A binder for this site on the redoxin domain-containing protein has to cover nonpolar side chains without leaving the polar groups among them unsatisfied. Proline, methionine and isoleucine lie alongside aspartate, arginine and exposed backbone, on a surface assembled from strands, loops and helices.

The target sequence is: MSPKMHPGAKFPDVEVPQLGGGMLRLGKGRNGHDWQLVIVYRGKHCPVCTGYLKDLNAILPELNEIGIDLVAVSADAHDLAAEQIGEVAPDFDVGYDLSIPDMQALGLYITPPNDRMPVERPFAEPGMFVVNETGHVKMIDIANVPFLRPGVEWLVRGLKFVKGQTEPFPVTGSFGV

The starting design, a 70-residue minibinder, is: HRIDPAELSPRERAAFLFFYGRAKAEYLAAKERLAATSEDDPDYEAVYADFSDKMDIYDQYALWYYEYFQ

Folding the sequences together gives this model.
Amino acid sequence: MSPKMHPGAKFPDVEVPQLGGGMLRLGKGRNGHDWQLVIVYRGKHCPVCTGYLKDLNAILPELNEIGIDLVAVSADAHDLAAEQIGEVAPDFDVGYDLSIPDMQALGLYITPPNDRMPVERPFAEPGMFVVNETGHVKMIDIANVPFLRPGVEWLVRGLKFVKGQTEPFPVTGSFGV
Amino acid sequence: HRIDPAELSPRERAAFLFFYGRAKAEYLAAKERLAATSEDDPDYEAVYADFSDKMDIYDQYALWYYEYFQ
Repeated sequence: MSPKMHPGAKFPDVEVPQLGGGMLRLGKGRNGHDWQLVIVYRGKHCPVCTGYLKDLNAILPELNEIGIDLVAVSADAHDLAAEQIGEVAPDFDVGYDLSIPDMQALGLYITPPNDRMPVERPFAEPGMFVVNETGHVKMIDIANVPFLRPGVEWLVRGLKFVKGQTEPFPVTGSFGV
Repeated sequence: HRIDPAELSPRERAAFLFFYGRAKAEYLAAKERLAATSEDDPDYEAVYADFSDKMDIYDQYALWYYEYFQ
């Protein structure tokens, strides 16, 4: 039984290889951005995911303007990740080789290879995590299909509202945590 | 390999957890080596291949652990 990721939790210690070299730490803002939006996507076999990554790239300047770093990650090995991301040509950094234990630590749904999806590895279904300046989870969206993701314009409006508050916006959904 | 959790002896359980821990340690060591290796390094391809192999082994143990112990 996988533990549920809960709002207000400390984001797990997850680090993956980054396309272009080096390692990418998930859940910690970079380059002067104090928050991080972490997007977990299915991988190369998912054309819907490719479209969503392009949509994210279009809103990246608005995210950066409000101090939010954007990263994306999948379970794909290097060459598959590079092929898909070459099509997107994003201005945000992308990690690859997300391990099963890391998917489990994030509370993601995991789909094994099957006849309909003859991928090399089990892969994570979509996830979104907004992590604040102290490394705690502010917003969560976990789905089992690529069609259940926030529209990027709606997401940006929500992030502007939440991060723009004079007083810190409270963590919601915390009953029983 | 898959084992019915209801049929694991204490010795079999201990052996599994030992090899799972070893797979994790080898994966983490390979990950550190990858992190320390430039993509321009002539050894990069070999370092990445080792990391990928260790990750696949660790992932397999994680799936078995999830199915049998949690």

The binder's first helix meets Glu15, Pro17 and Met23 on the target's strands, and the following loop reaches Gly20 and Gly21. Its second helix runs from the target's His78 past Asp97 and Arg121 to Ile100 and Pro101. Nothing here is measured in a laboratory: every structure and every outcome is a computed prediction. Each mutant is made from the best design so far, the current lead, and compared with it.

The first mutant has aspartate in place of Met55, a second-helix residue that rests against the target's Asp97, Ser99 and Arg121. The change is predicted to be strongly destabilizing for binding. No reliable bound arrangement emerges, plausibly because the new carboxylate would be partly buried beside the like charge of Asp97.

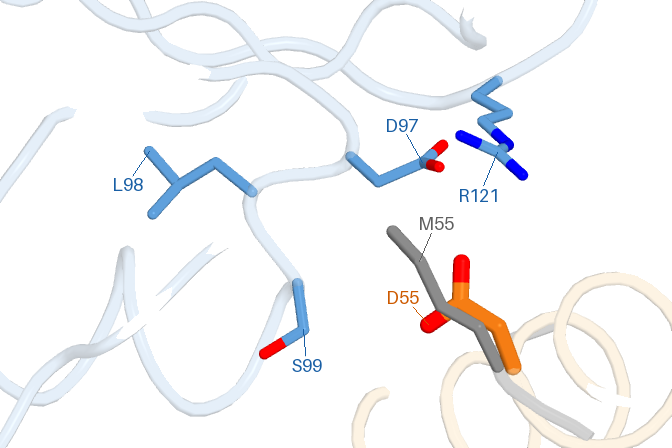
Aspartate (orange) in place of Met55 (gray), overlaid on the earlier pose, with target residues Asp97, Ser99 and Arg121 (blue). Dashes in these pictures mark polar contacts in a single prediction; the text follows the consensus of the predictions, so the two can differ.

The next mutant carries arginine in place of Tyr66, which lies late in the second helix and contacts the target's Met1. In the prediction it falls far short of the current lead, and it cannot be placed on the target with confidence. A long, charged side chain may be a poor match for the partly nonpolar surface here.

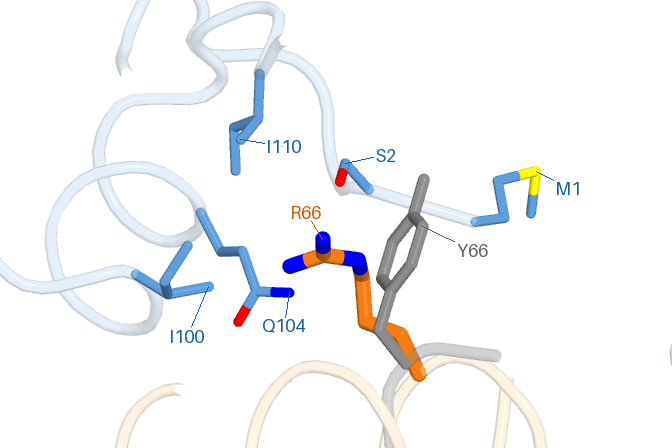
Arginine in place of Tyr66, overlaid on the earlier pose near the target's Met1, Ile100 and Gln104.

Consider glutamine in place of Met55, the residue lying against the target's Asp97, Ser99 and Arg121. Predicted affinity is neither appreciably raised nor lowered. Glutamine stays against Asp97 and Ser99, loses Arg121 and forms a hydrogen bond to the Asp97 backbone, which may just repay the cost of taking an amide out of water.

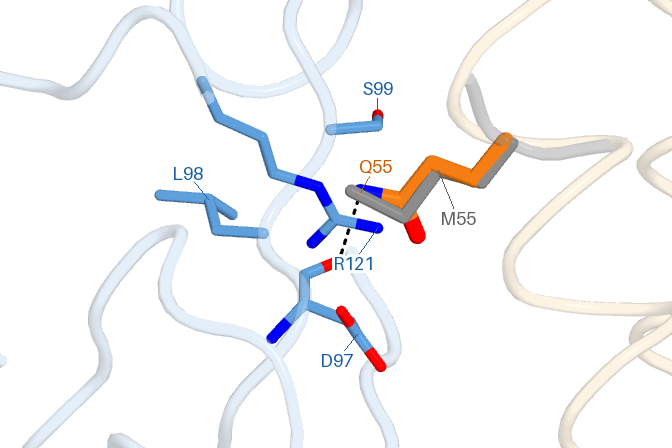
Glutamine in place of Met55, with the target's Asp97, Ser99 and Arg121.

Methionine in place of Leu34 alters a first-helix contact with the target's Pro17. The substitution is computed to be essentially inconsequential. Methionine covers the same proline, suggesting that either nonpolar side chain serves, while elsewhere the binder's Met55 loses touch with the target's Arg121.

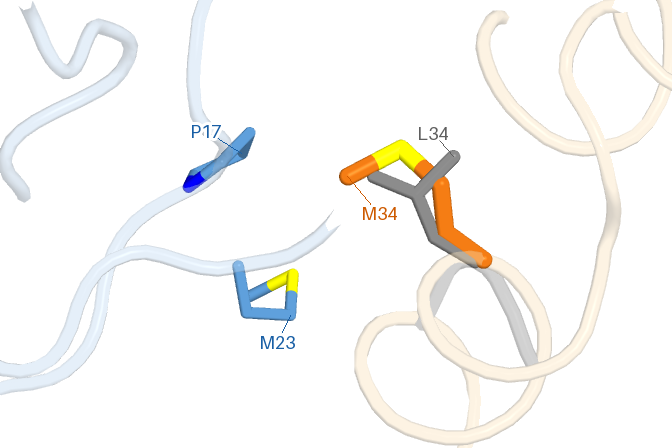
Methionine in place of Leu34, beside the target's Pro17 and Met23.

A double mutant has leucine in place of Asp59 and histidine in place of Tyr66, both in the second helix. The aspartate lies against the target's Ser99 and Ile100 and hydrogen-bonds to the Ile100 backbone, while the tyrosine touches Met1. Predicted affinity after these substitutions is greatly reduced, and no dependable complex is obtained. Leucine's side chain cannot make that hydrogen bond, a likely cost, although its effect cannot be separated from the histidine's.

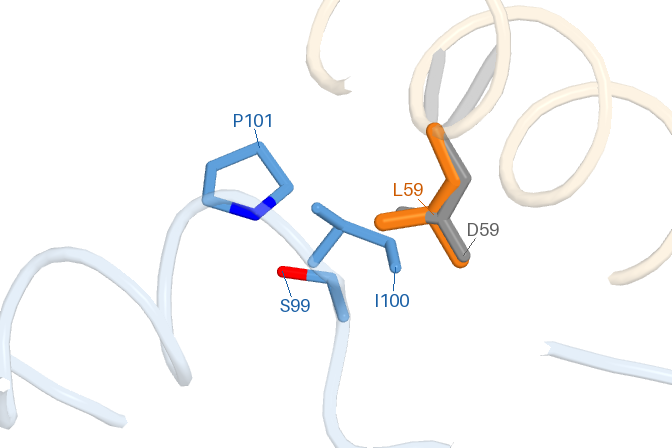
Leucine in place of Asp59, overlaid on the earlier pose with the target's Ser99, Ile100 and Pro101.

Another pairing puts histidine in place of Glu39 and leucine in place of Phe51. The loop glutamate contacts the target's Gly20 and Gly21 and hydrogen-bonds to the Gly21 backbone, and the second-helix phenylalanine covers Pro17 and Asp97. With both installed, the design is expected to be an inferior binder. Histidine remains against the glycines but lacks the hydrogen bond, and the smaller leucine only grazes Pro17. Either loss, or the two together, could account for the decline.

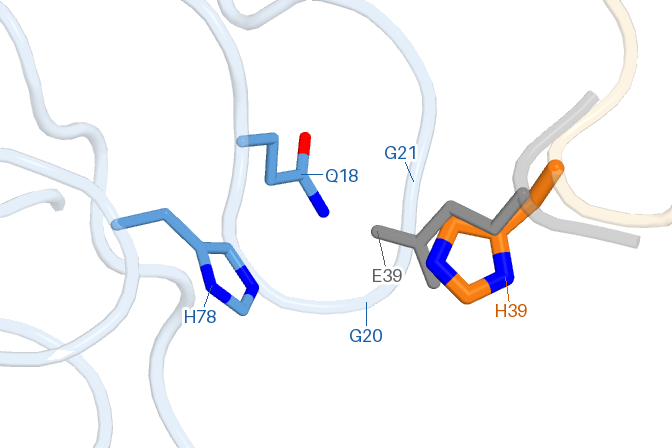
Histidine in place of Glu39, with the target's Gln18, Gly20, Gly21 and His78.

Proline in place of Ser52 changes a second-helix residue that hydrogen-bonds to the target's Arg121. The computed verdict is a severe destabilization of binding, and the binder's position on the target becomes uncertain. Proline lacks both the hydroxyl and a backbone amide hydrogen, so it probably disturbs the helix as well as removing a partner for the arginine.

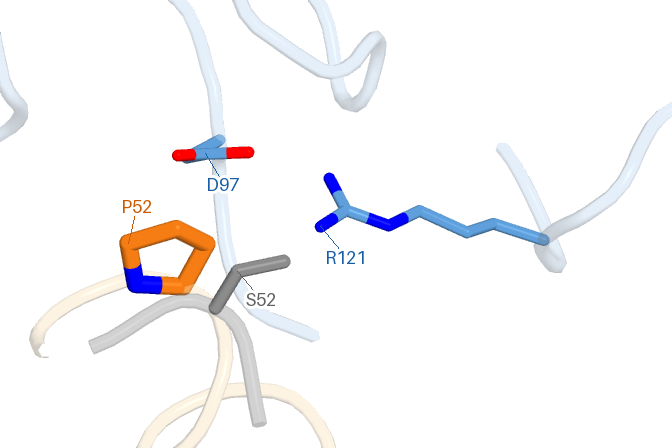
Proline in place of Ser52, with the target's Asp97 and Arg121.

The following mutant carries only isoleucine in place of Asp59, the residue that touches the target's Ser99 and bonds to the backbone of Ile100. It is predicted to underperform the current lead by a wide margin, with no trustworthy binding geometry. This time the loss belongs to position 59 alone. A hydrocarbon might seem a natural neighbour for Ile100, but it would probably leave that residue's backbone amide without an acceptor.

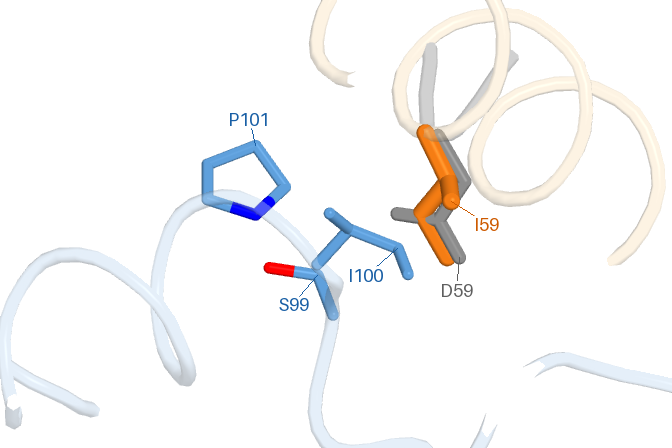
Isoleucine in place of Asp59, overlaid on the earlier pose with the target's Ser99, Ile100 and Pro101.

Consider now leucine in place of Met55, again facing the target's Asp97, Ser99 and Arg121. Predicted affinity is greatly raised, and this mutant becomes the current lead. Leucine sits against Asp97 and Ser99 and no longer reaches Arg121, so no new contact explains the gain. It may fill the space at lower cost, being less flexible than methionine or glutamine, well suited to a helix, and free of aspartate's charge.

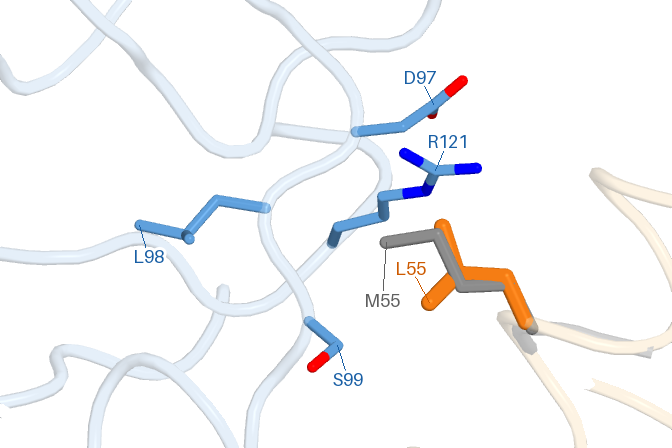
Leucine in place of Met55, with the target's Asp97, Ser99 and Arg121.

With Leu55 carried forward, arginine is introduced in place of Ala62, a second-helix residue lying against the target's Ile100 and Pro101. The substitution is computed to be highly detrimental, and the bound arrangement is left undetermined. A nonpolar patch close enough to touch an alanine probably offers neither room for arginine nor compensation for its charge.

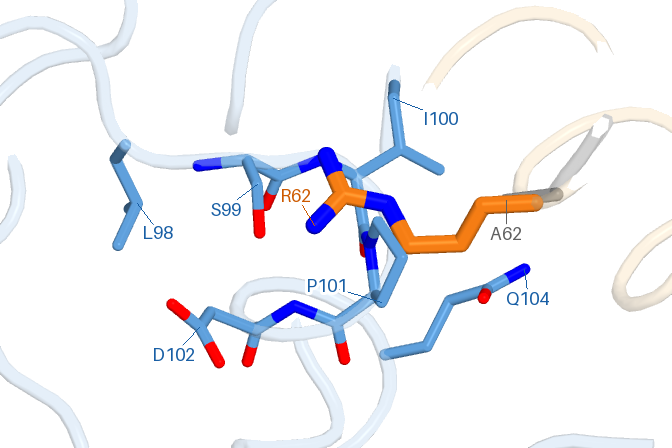
Arginine in place of Ala62, overlaid on the earlier pose near the target's Ile100, Pro101 and Gln104.

Alanine in place of Glu32 concerns a first-helix position that has no persistent contact with the target. Predicted affinity afterwards is practically unchanged. The alanine likewise stays clear of the target, which suggests that this side chain has little part in recognition.

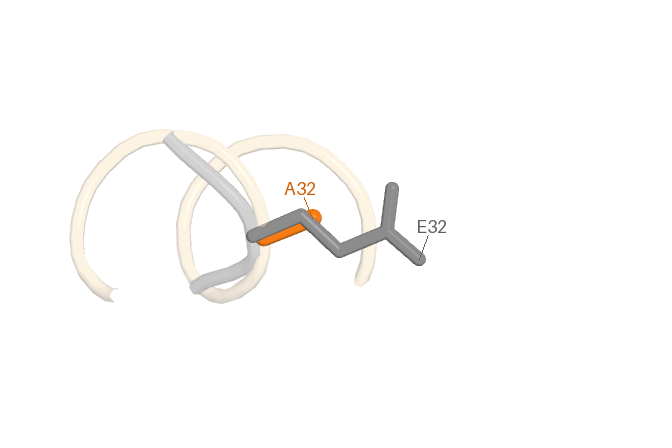
Alanine in place of Glu32, with no target residue near enough to be drawn.

Tyrosine in place of Asp59 brings an aromatic ring to the position that meets the target's Ser99 and the backbone of Ile100. With it installed, the design is expected to be a far inferior binder, and no convincing complex is found. Tyrosine can form hydrogen bonds, but its hydroxyl lies at the far end of a bulky ring and is unlikely to stand in for the short aspartate.

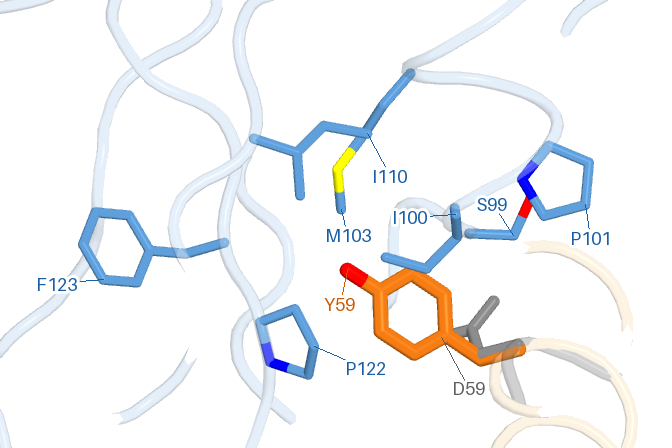
Tyrosine in place of Asp59, overlaid on the earlier pose near the target's Ser99, Ile100, Pro101 and Pro122.

One mutant alters both helices, with arginine in place of Tyr27 in the first and alanine in place of Asp56 in the second. The tyrosine only brushes the target's Ser99, whereas the aspartate forms a salt bridge with Arg121. The combination is predicted to be strongly destabilizing, leaving no reliable placement of the binder. Loss of the salt bridge is a plausible cause, but the added arginine may also contribute, and neither substitution is tested alone.

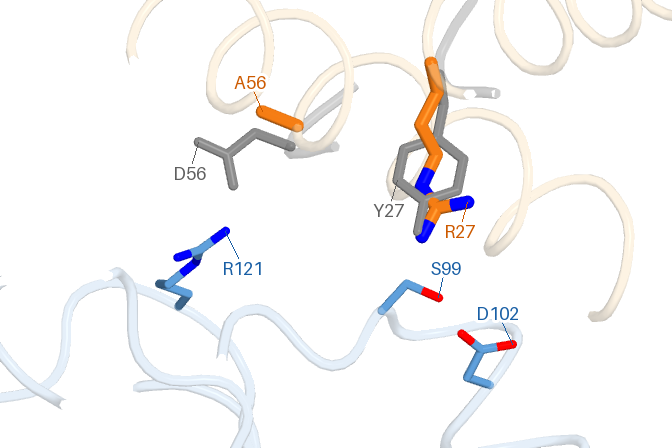
Arginine in place of Tyr27 and alanine in place of Asp56, with the target's Ser99, Asp102 and Arg121.

The next design carries leucine in place of Ala62, opposite the target's Ile100 and Pro101. In modelled binding it falls far behind the current lead. Leucine keeps both neighbours, and the binder's Tyr27 gains a hydrogen bond to the target's Ser99. Farther away, however, the binder's Lys31 stops packing against the target's Glu15, and its Glu39 loses the bond to the Gly21 backbone. The larger side chain may act as a wedge that shifts the binder, making size a likely problem for leucine and arginine alike.

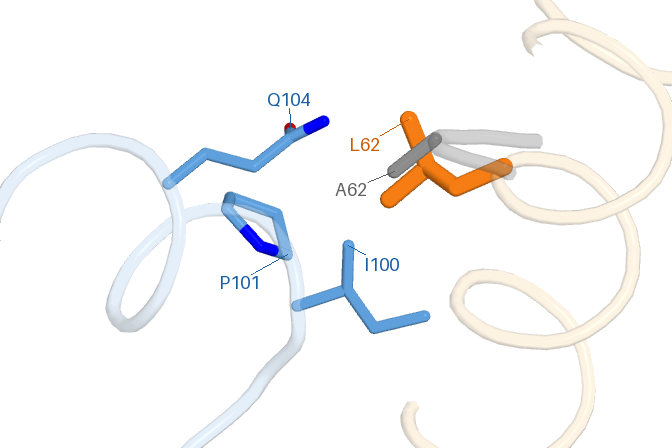
Leucine in place of Ala62, with the target's Ile100, Pro101 and Gln104.

Consider phenylalanine in place of Tyr20, a first-helix residue in glancing contact with the target's Pro101. Predicted affinity stays about level with that of the current lead. Phenylalanine makes no lasting contact, so the hydroxyl and the marginal touch appear to be dispensable.

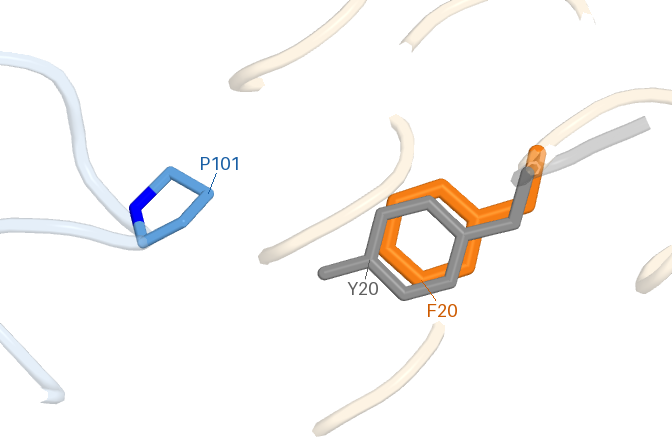
Phenylalanine in place of Tyr20, near the target's Pro101.

A further double mutant has asparagine in place of Asp59 and isoleucine in place of Tyr66. In the current lead, the aspartate contacts the target's Ser99 and Ile100 and bonds to the latter's backbone, while the tyrosine just reaches Gln104. The pair is computed to be beneficial, and both substitutions join Leu55 in the current lead. Asparagine gives up Ser99 but keeps the contact and hydrogen bond with Ile100, and isoleucine settles against Gln104. The binder's Leu63 also gains contact with the target's Pro122, and its Gln70 hydrogen-bonds to Gln104. The credit cannot be divided, but position 59 seems to need a short acceptor more than a negative charge.

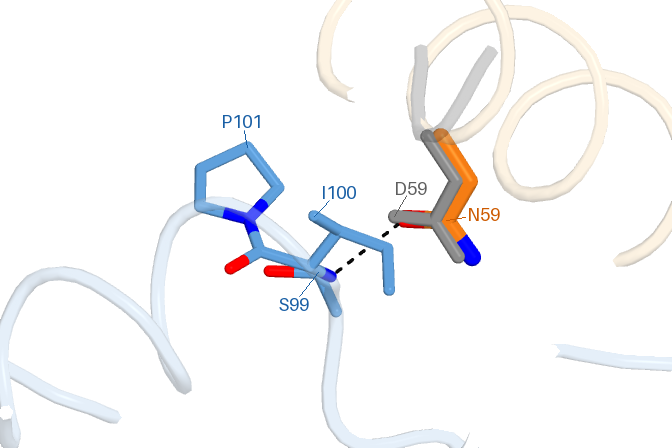
Asparagine in place of Asp59, with the target's Ser99, Ile100 and Pro101.

Methionine in place of Tyr48 is then combined with tyrosine in place of Leu63, both in the second helix. Tyr48 lies against the target's His78 and Tyr96 and hydrogen-bonds to Asp97 and the His78 backbone, while Leu63 touches Ile100 and Pro122. Predicted affinity after the exchange is sharply reduced. Methionine retains only the packing with His78, and the new tyrosine finds no regular partner. The binder's Glu39 also loses its Gly20 contact and Gly21 hydrogen bond, and its Ala62 parts from Ile100. The interface appears to loosen at both ends, though the share of each substitution is unknown.

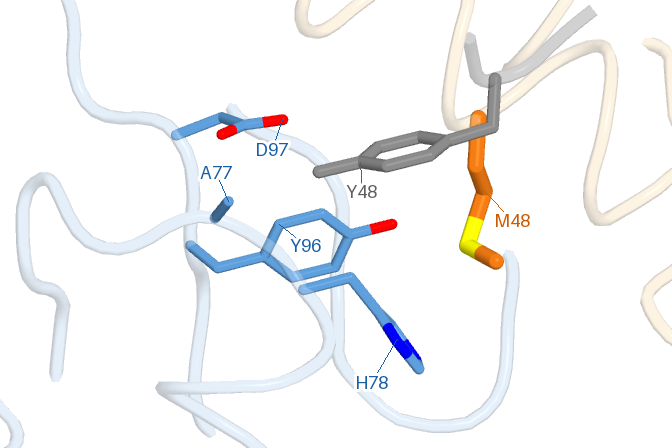
Methionine in place of Tyr48, with the target's His78, Tyr96 and Asp97.

Tryptophan in place of Tyr44 enlarges a ring early in the second helix that lightly touches the target's Tyr96. With it installed, the design is expected to be a superior binder, and it becomes the current lead. Tryptophan rests against the target's His78, and the binder's Glu39 gains a hydrogen bond to the Gly20 backbone, although its Leu63 loses Pro122. The broader ring probably covers this edge of the site more fully and may steady the neighbouring loop.

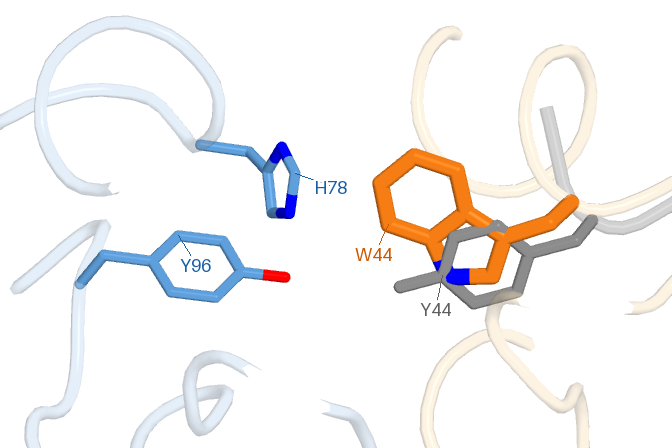
Tryptophan in place of Tyr44, with the target's His78 and Tyr96.

This last mutant is the best design overall, and it is predicted to bind far better than the starting design, with a confidently modelled interface. It carries tryptophan in place of Tyr44, leucine in place of Met55, asparagine in place of Asp59 and isoleucine in place of Tyr66.

Its sequence is: HRIDPAELSPRERAAFLFFYGRAKAEYLAAKERLAATSEDDPDWEAVYADFSDKLDIYNQYALWYIEYFQ

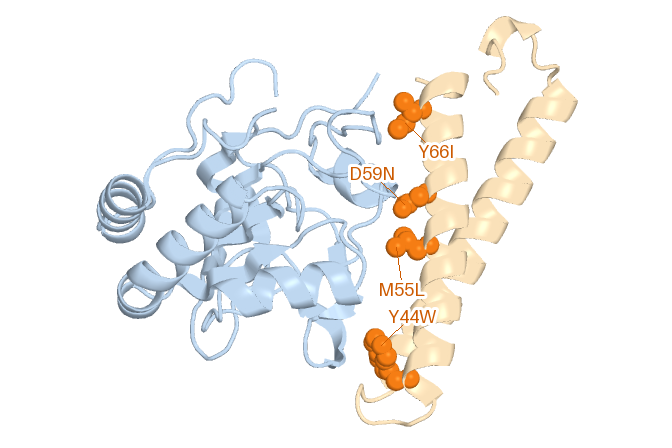
The final complex, with the target in pale blue, the binder in pale orange and the side chains that differ from the start as orange spheres.

The predictions favor a binder whose second helix carries most of the interface. At its centre they prefer leucine at position 55, against the target's Asp97 and Ser99, a short hydrogen-bond acceptor such as asparagine or aspartate at 59, for the Ile100 backbone, and a small alanine at 62, against Ile100 and Pro101. Toward the ends they favor tryptophan at 44 beside His78 and, on the evidence of a paired substitution, isoleucine at 66 beside Gln104. The best design also keeps its own Ser52 and Asp56 as partners for the target's Arg121, the aromatic Tyr48 and Phe51, and Glu39 for the target's glycine loop, although all of these except Ser52 are probed only in double mutants. The first helix supplies packing over the target's Pro17 and Met23, with leucine or methionine acceptable at 34, and positions 20 and 32 tolerate the substitutions tried. The predictions disfavor a negative charge at 55, arginine at 66, proline at 52, hydrocarbon or aromatic side chains at 59, and added bulk at 62.